# Side-chain replacements in a minibinder against a Bacillota NYN domain protein

The target is an NYN domain-containing protein from Bacillota.

Target sequence: MKRVMVFIDGNNFEKAVTNLYSGSQQRIDYSKLANYLAGKRNGNLQRLYYYTAASNNDKQKAASTKNFVDTLNKQVPNCIAKIGYLQVVGKDASGQDIYTEKGTDVNIAVDLVSLAFFNAYDEAILLSADTDYEPAVNMVRQFGKTVVLGIVDRQKAGYLKGLCDDHISLQIADLDQVKR

Starting minibinder: SNAEVARMSIPELHREIADLARYLMRRYPRNAGKVRLIADAGADPKASHRTLVFLYRVLLIFRRELAAQ

Computed backbone of the complex, before any changes:
Amino acid sequence: MKRVMVFIDGNNFEKAVTNLYSGSQQRIDYSKLANYLAGKRNGNLQRLYYYTAASNNDKQKAASTKNFVDTLNKQVPNCIAKIGYLQVVGKDASGQDIYTEKGTDVNIAVDLVSLAFFNAYDEAILLSADTDYEPAVNMVRQFGKTVVLGIVDRQKAGYLKGLCDDHISLQIADLDQVKR
Amino acid sequence: SNAEVARMSIPELHREIADLARYLMRRYPRNAGKVRLIADAGADPKASHRTLVFLYRVLLIFRRELAAQ
């Protein structure tokens, strides 16, 4: 069977899911989702990669995001979760540091390409509509691997969809099956 | 470190990618075709800073992992 890896741009995906549910945040079980997607490709899930970043304006939310990433890494088999680094880019009017998240898109691109180079998967399923992944998608395909774009329904993904080998459109009926 | 790479300038990234890719192509000829694809992408003068950072990080991973074989 095909070896499938699933790469989830957490913030992009979760925003799209919330929008599909009319602003209602959904609690997705990423292990169920990754296995569901690998099944649609008639493949076995080798590993799930989940990428996120903490809010730079809210230390409580940043801590909650870090705790979620730690939970995924400790409790979900064959999952690697990564949090982007925070970079101070200035100070607000009160003198508090302003942070921006750096590296989420770079972390995904590095993993997609390096894992393809070392023959760790046959097909990658990328859950993001962000066109910044175009160079990484092109390279993975040039290395002889398949890239499947995972799209949440109503998400604008036409450009990246045209670059990938195939796509999966996740409807509410699909997402309802993979909730926590 | 990933943070050190992210702070490199665009001209520095172009030069370092070219140098590292040339080294890797000579040292690991069986992989030279795939390393060349990275080098060609890194030679694009329109490549964004994000693209150059990711390409350089990939080449650093190649150096580490190929040396360990």

All structures here, and every call on whether binding goes up, goes down or holds, are computed rather than measured.

## 1. K34->Y

The K34->Y variant is predicted to bind far less tightly than the starting design, our first running best. K34, on the binder's third helix, lies against target F117 and F143, and tyrosine touches the same rings. The contacts don't explain the drop, though a flexible lysine may settle there more easily than a rigid ring. K34 stays.

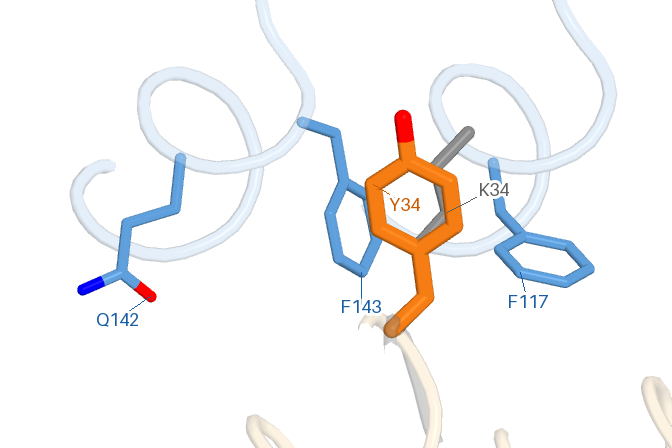
K34->Y beside target F117, Q142 and F143, with the old side chain in gray, the new one in orange and target residues in blue. Throughout, dashed lines are the polar contacts of just the one model drawn; the text goes by what most predictions agree on, which may be fewer bonds.

## 2. L66->F

Next is L66->F, and the prediction is reduced binding. Leucine and phenylalanine both reach from the binder's fourth helix to target F117 and F118, so the ring finds no new partner. Further back along the helix, binder F54 loses target V110 and V113, which suggests that the extra bulk changes how the helix sits. The leucine is kept.

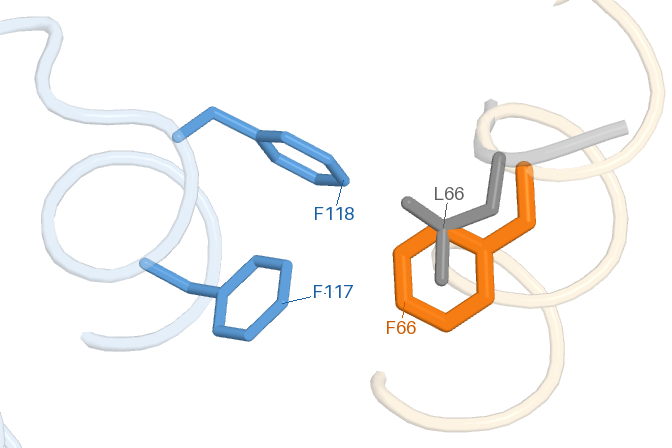
L66->F with target F117 and F118.

## 3. F62->W

With F62->W in place, predicted binding falls. F62, in the binder's fourth helix, rests on target S114, F117 and F118. Tryptophan keeps the aromatic partners, hydrogen-bonds to S114 and extends to target F143. That looks attractive, but fitting the larger indole may cost more than the added contacts return. The replacement is dropped.

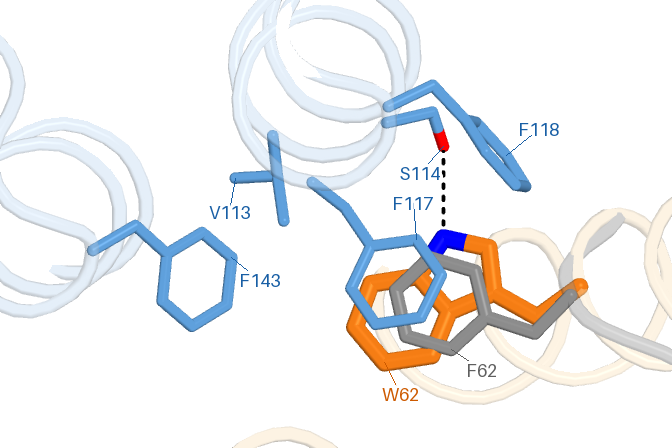
F62->W among target V113, S114, F117, F118 and F143.

## 4. V58->I

Versus the running best, the V58->I variant is expected to be much the weaker binder. Either side chain at this fourth-helix position meets target V110 and V113, so the contacts alone give no reason. Isoleucine adds only a methylene group, and I would infer that there is very little spare room here. V58 is retained.

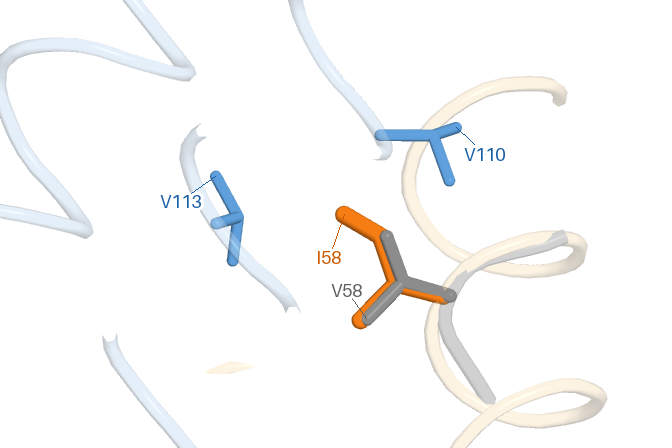
V58->I opposite target V110 and V113.

## 5. Q69->F

For binding to the target, Q69->F is predicted to be very harmful. The binder's last residue sits in a loop, where glutamine only grazes target F118 and phenylalanine makes no lasting contact at all. A hydrophobic ring is thus left with no partner on the target, although that hardly accounts for so large a loss. The starting design remains the running best.

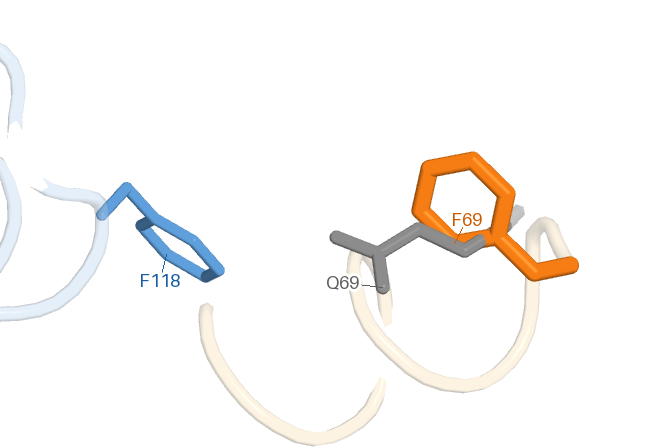
Q69->F shown with target F118.

## 6. R50->Y

The R50->Y variant is modelled as forming a tighter complex than the running best. R50, in the binder's fourth helix, leans on target D105 and forms salt bridges with D105 and D132. Tyrosine gives up the charge pairing but lies against both aspartates and adds target V106. Elsewhere, binder F54 loses touch with target V110, V113 and M139.

Salt bridges at a surface often yield little, because both partners must shed water, and nonpolar contact with V106 may be worth more. The variant becomes the running best, and Y50 is carried forward.

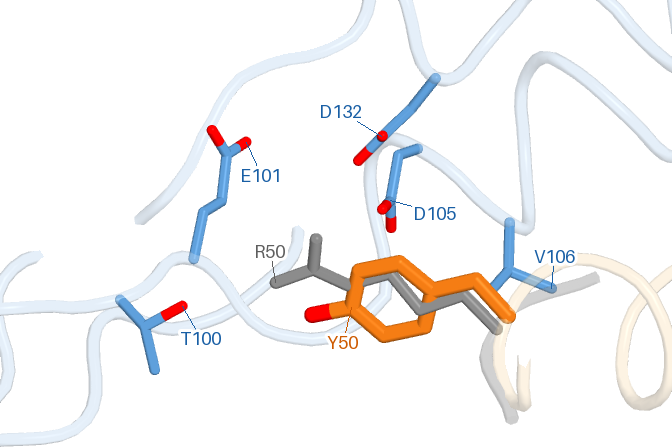
R50->Y with target residues including D105, V106 and D132.

## 7. F54->V

For F54->V, the computed call is essentially no change in binding. In the running best, F54 on the binder's fourth helix covers target A109, P135 and A136, whereas valine meets V106, A109 and V110. Binder Y50 also gains a hydrogen bond to the backbone of target D105, while binder V53 leaves target V106. One set of hydrophobic contacts seems to stand in for another. With nothing gained, F54 stays.

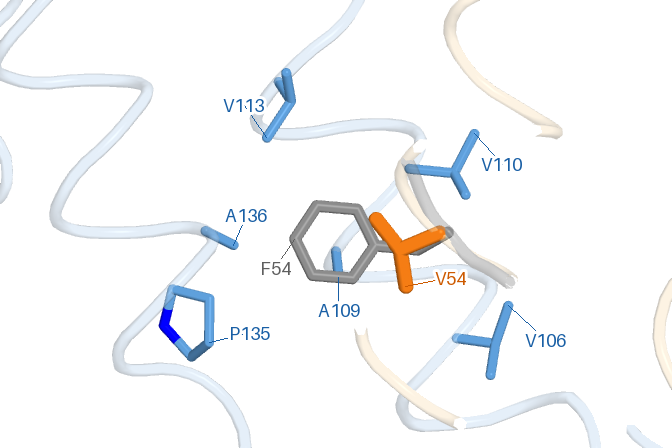
F54->V amid target V106, A109, V110, V113, P135 and A136.

## 8. R57->W

With R57->W in place, modelled binding falls steeply. This fourth-helix arginine runs along target V106 and V110 and hydrogen-bonds to target N107. Tryptophan retains only V110, and binder I61 comes away from target S114. The site appears to suit a long aliphatic stem with a polar tip, which a broad indole imitates poorly. R57 is kept.

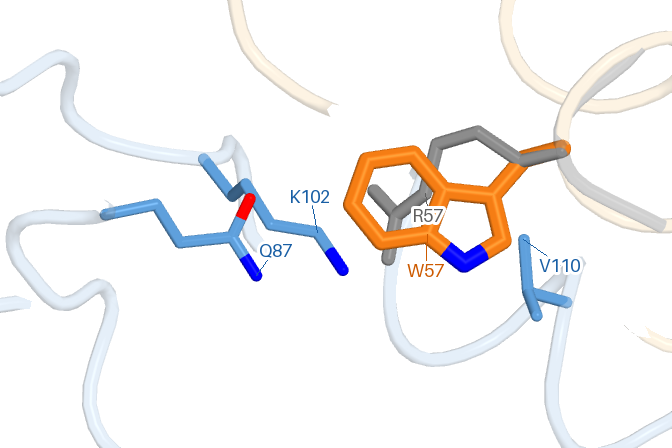
R57->W with target Q87, K102 and V110, the old binder overlaid on the new pose.

## 9. V58->Y

Against the running best, the V58->Y variant is predicted to be by far the weaker binder. Binder V58 nestles against target V110 and V113, but the tyrosine variant cannot be placed reliably, so there are no new contacts to interpret. Taken with the isoleucine result, this points to a site that resists side chains larger than valine. V58 stays.

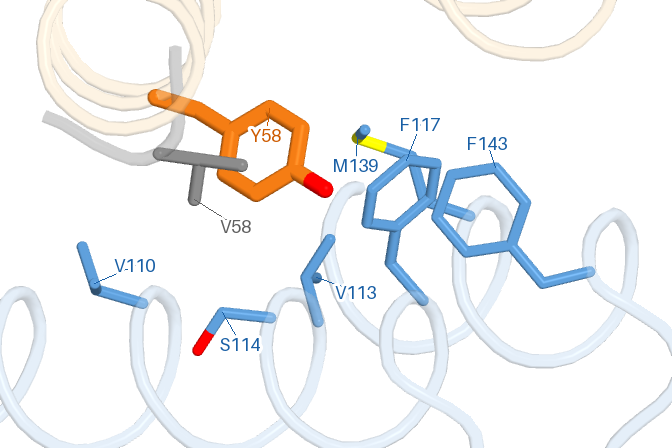
V58->Y shown with target V110, V113, S114, F117, M139 and F143.

## 10. F62->W with Y50 present

On the Y50 background, F62->W is again computed to be harmful to binding. Tryptophan keeps target F117 and F118 and trades S114 for F143, this time with no hydrogen bond. Binder F54 regains target M139, while binder I61 loses target S114. A setback on both backgrounds makes the indole's bulk the likelier culprit, and the running best is unchanged.

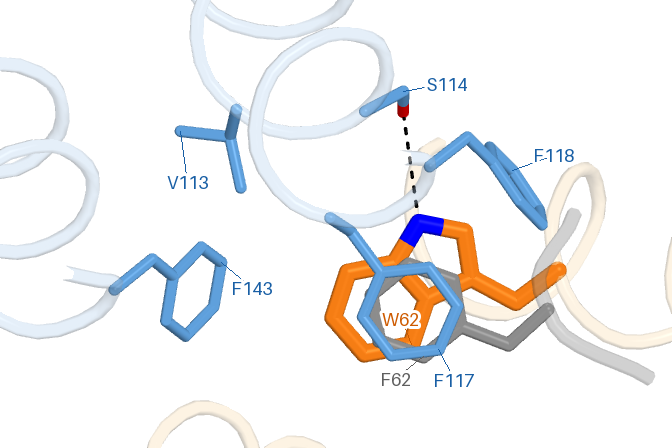
F62->W alongside target V113, S114, F117, F118 and F143.

## 11. T51->W

The complex with the T51->W variant is expected to be far weaker than that with the running best. T51, on the binder's fourth helix, touches target P135, and tryptophan adds target M139. Other contacts move too: binder F54 exchanges target P135 for V110 and V113, binder V53 loses target V106, and binder V35 picks up target F117. I read this as a large ring pushing the interface into a poorer fit despite the added contacts. T51 is retained.

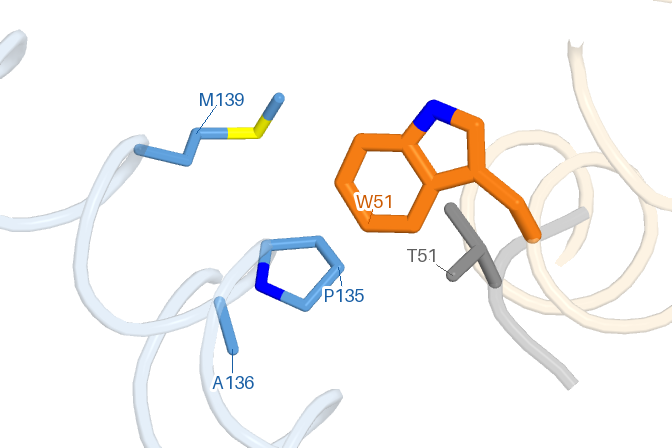
T51->W next to target P135, A136 and M139.

## 12. F62->M

Turning to F62->M, the prediction is enhanced binding. Where the binder's phenylalanine touches target S114, F117 and F118, methionine touches only F117, so added contact cannot be the explanation. The order at this position, with methionine ahead of phenylalanine and tryptophan last, suggests that a slimmer, more flexible hydrophobic chain fits more comfortably beside the target's rings. This variant, carrying Y50 and M62, becomes the running best.

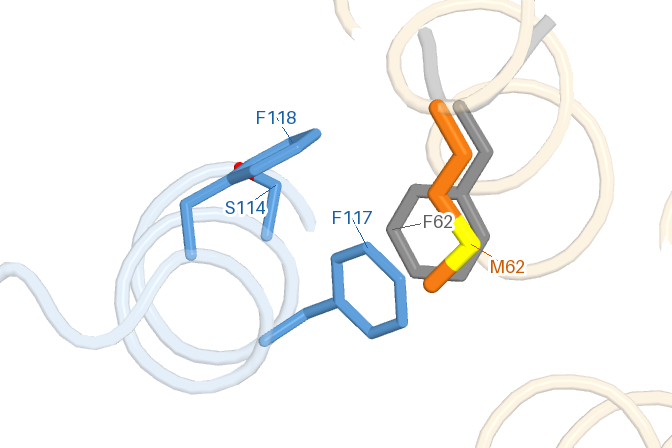
F62->M with target S114, F117 and F118.

## 13. Y50->L

With Y50->L in place, predicted binding stays about level. In the running best, binder Y50 contacts target D105, V106 and D132 and also hydrogen-bonds to the D132 backbone. Leucine keeps just D105 and V106, and binder L66 loses target F117. Apparently neither the aromatic ring nor its hydrogen bond is essential, but leucine offers no advantage and Y50 stays.

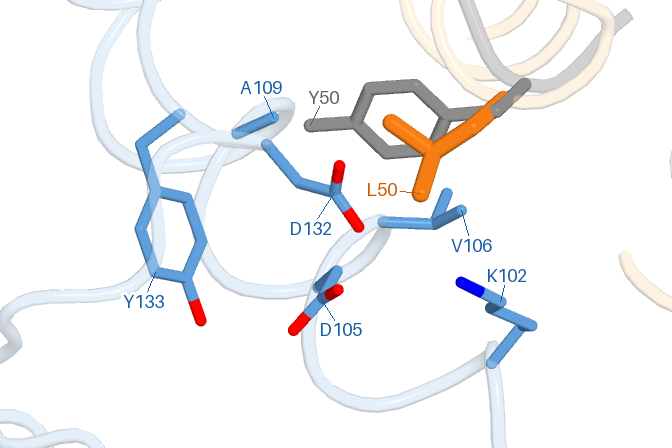
Y50->L among target residues including D105, V106, D132 and Y133.

## 14. Y50->K

Versus the running best, the Y50->K variant is modelled as about an equally good binder. Like tyrosine, lysine lies along target D105 and V106, but it forms salt bridges to D105 and D132 in place of the backbone hydrogen bond. Binder V53 loses target V106.

The original arginine makes the same salt bridges, so positive charge is unlikely to be its drawback. What tyrosine, leucine and lysine share, and arginine lacks, is contact with V106, which is plausibly the useful feature. Y50 is kept.

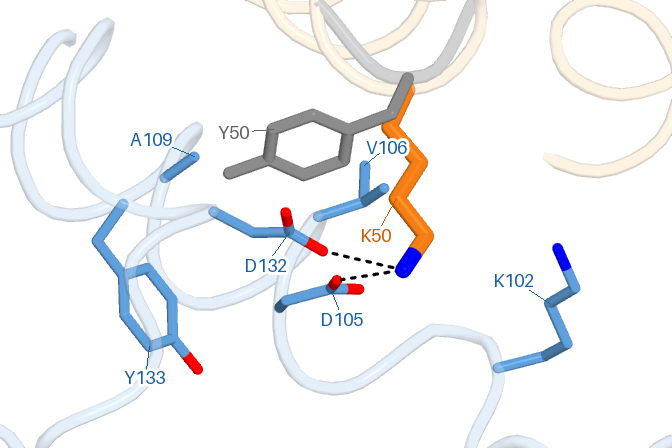
Y50->K with target K102, D105, V106, A109, D132 and Y133.

## 15. F54->Q

For binding to the target, F54->Q is predicted to be severely detrimental. Glutamine keeps target A109 and reaches V110 but leaves P135 and A136, and binder Y50 loses its hydrogen bond to the backbone of target D132. Valine also leaves P135 and A136 without a predicted penalty, so the likelier problem is a polar amide held against a nonpolar surface. F54 remains.

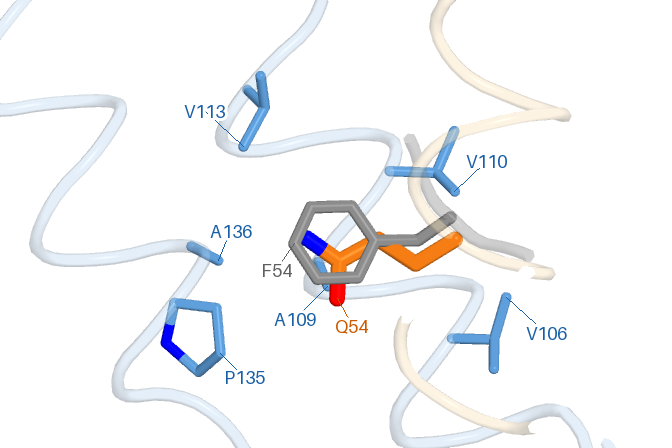
F54->Q facing target V106, A109, V110, V113, P135 and A136.

## 16. F54->M

The F54->M variant is computed to bind about as tightly as the running best. Methionine preserves the phenylalanine's contacts with target A109, P135 and A136 and adds V110. Binder Y50 gains a hydrogen bond to the backbone of target D105, while binder V53 and L55 lose target V106 and M139, respectively. This supports the idea that hydrophobic character matters more here than exact shape. The running best keeps F54.

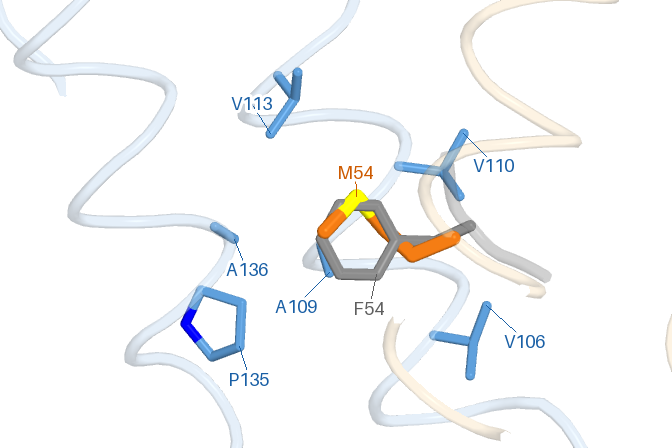
F54->M beside target V106, A109, V110, V113, P135 and A136.

## The overall best design

The best design of the series carries R50->Y and F62->M. It is predicted to bind far better than the start, and its interface is modelled with confidence.

Final sequence: SNAEVARMSIPELHREIADLARYLMRRYPRNAGKVRLIADAGADPKASHYTLVFLYRVLLIMRRELAAQ

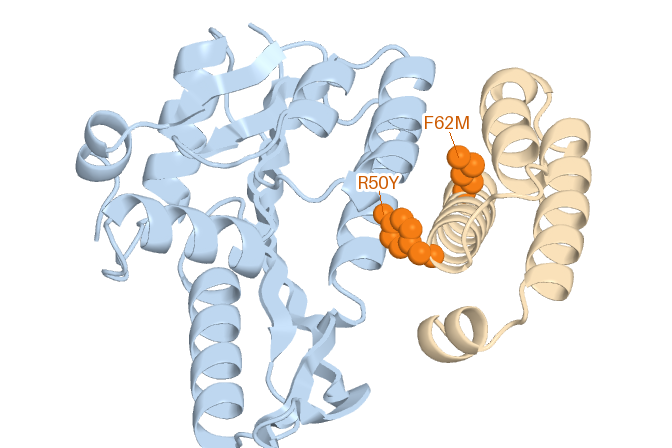
The whole final complex, with the target in pale blue, the binder in pale orange and the side chains changed by R50->Y and F62->M as orange spheres.

## What this target wants from a binder

The predictions favor a closely fitted, mostly hydrophobic face against the target's helices. The binder's fourth helix carries most of the interface, from Y50 at target D105, V106 and D132, through F54, R57 and V58, to M62, E65 and L66 around target F117 and F118. From the third helix, binder N31, K34, L37 and I38 together cover target F117, M139, Q142 and F143.

At binder position 50, the models favor a side chain that reaches target V106, with tyrosine, leucine and lysine about equal. Position 54 calls for a hydrophobic residue, accepting phenylalanine, valine or methionine but not glutamine. Among the residues tried, the predictions prefer arginine at 57, where it combines packing with a hydrogen bond to target N107, a small valine at 58 and a flexible methionine at 62.

The main thing to avoid is added bulk. Predicted binding suffers with new or larger aromatic rings at binder positions 34, 51, 57, 58, 62, 66 and 69, and even with isoleucine at 58. On this surface, the predictions seem to reward how well a side chain fits more than how many neighbours it touches.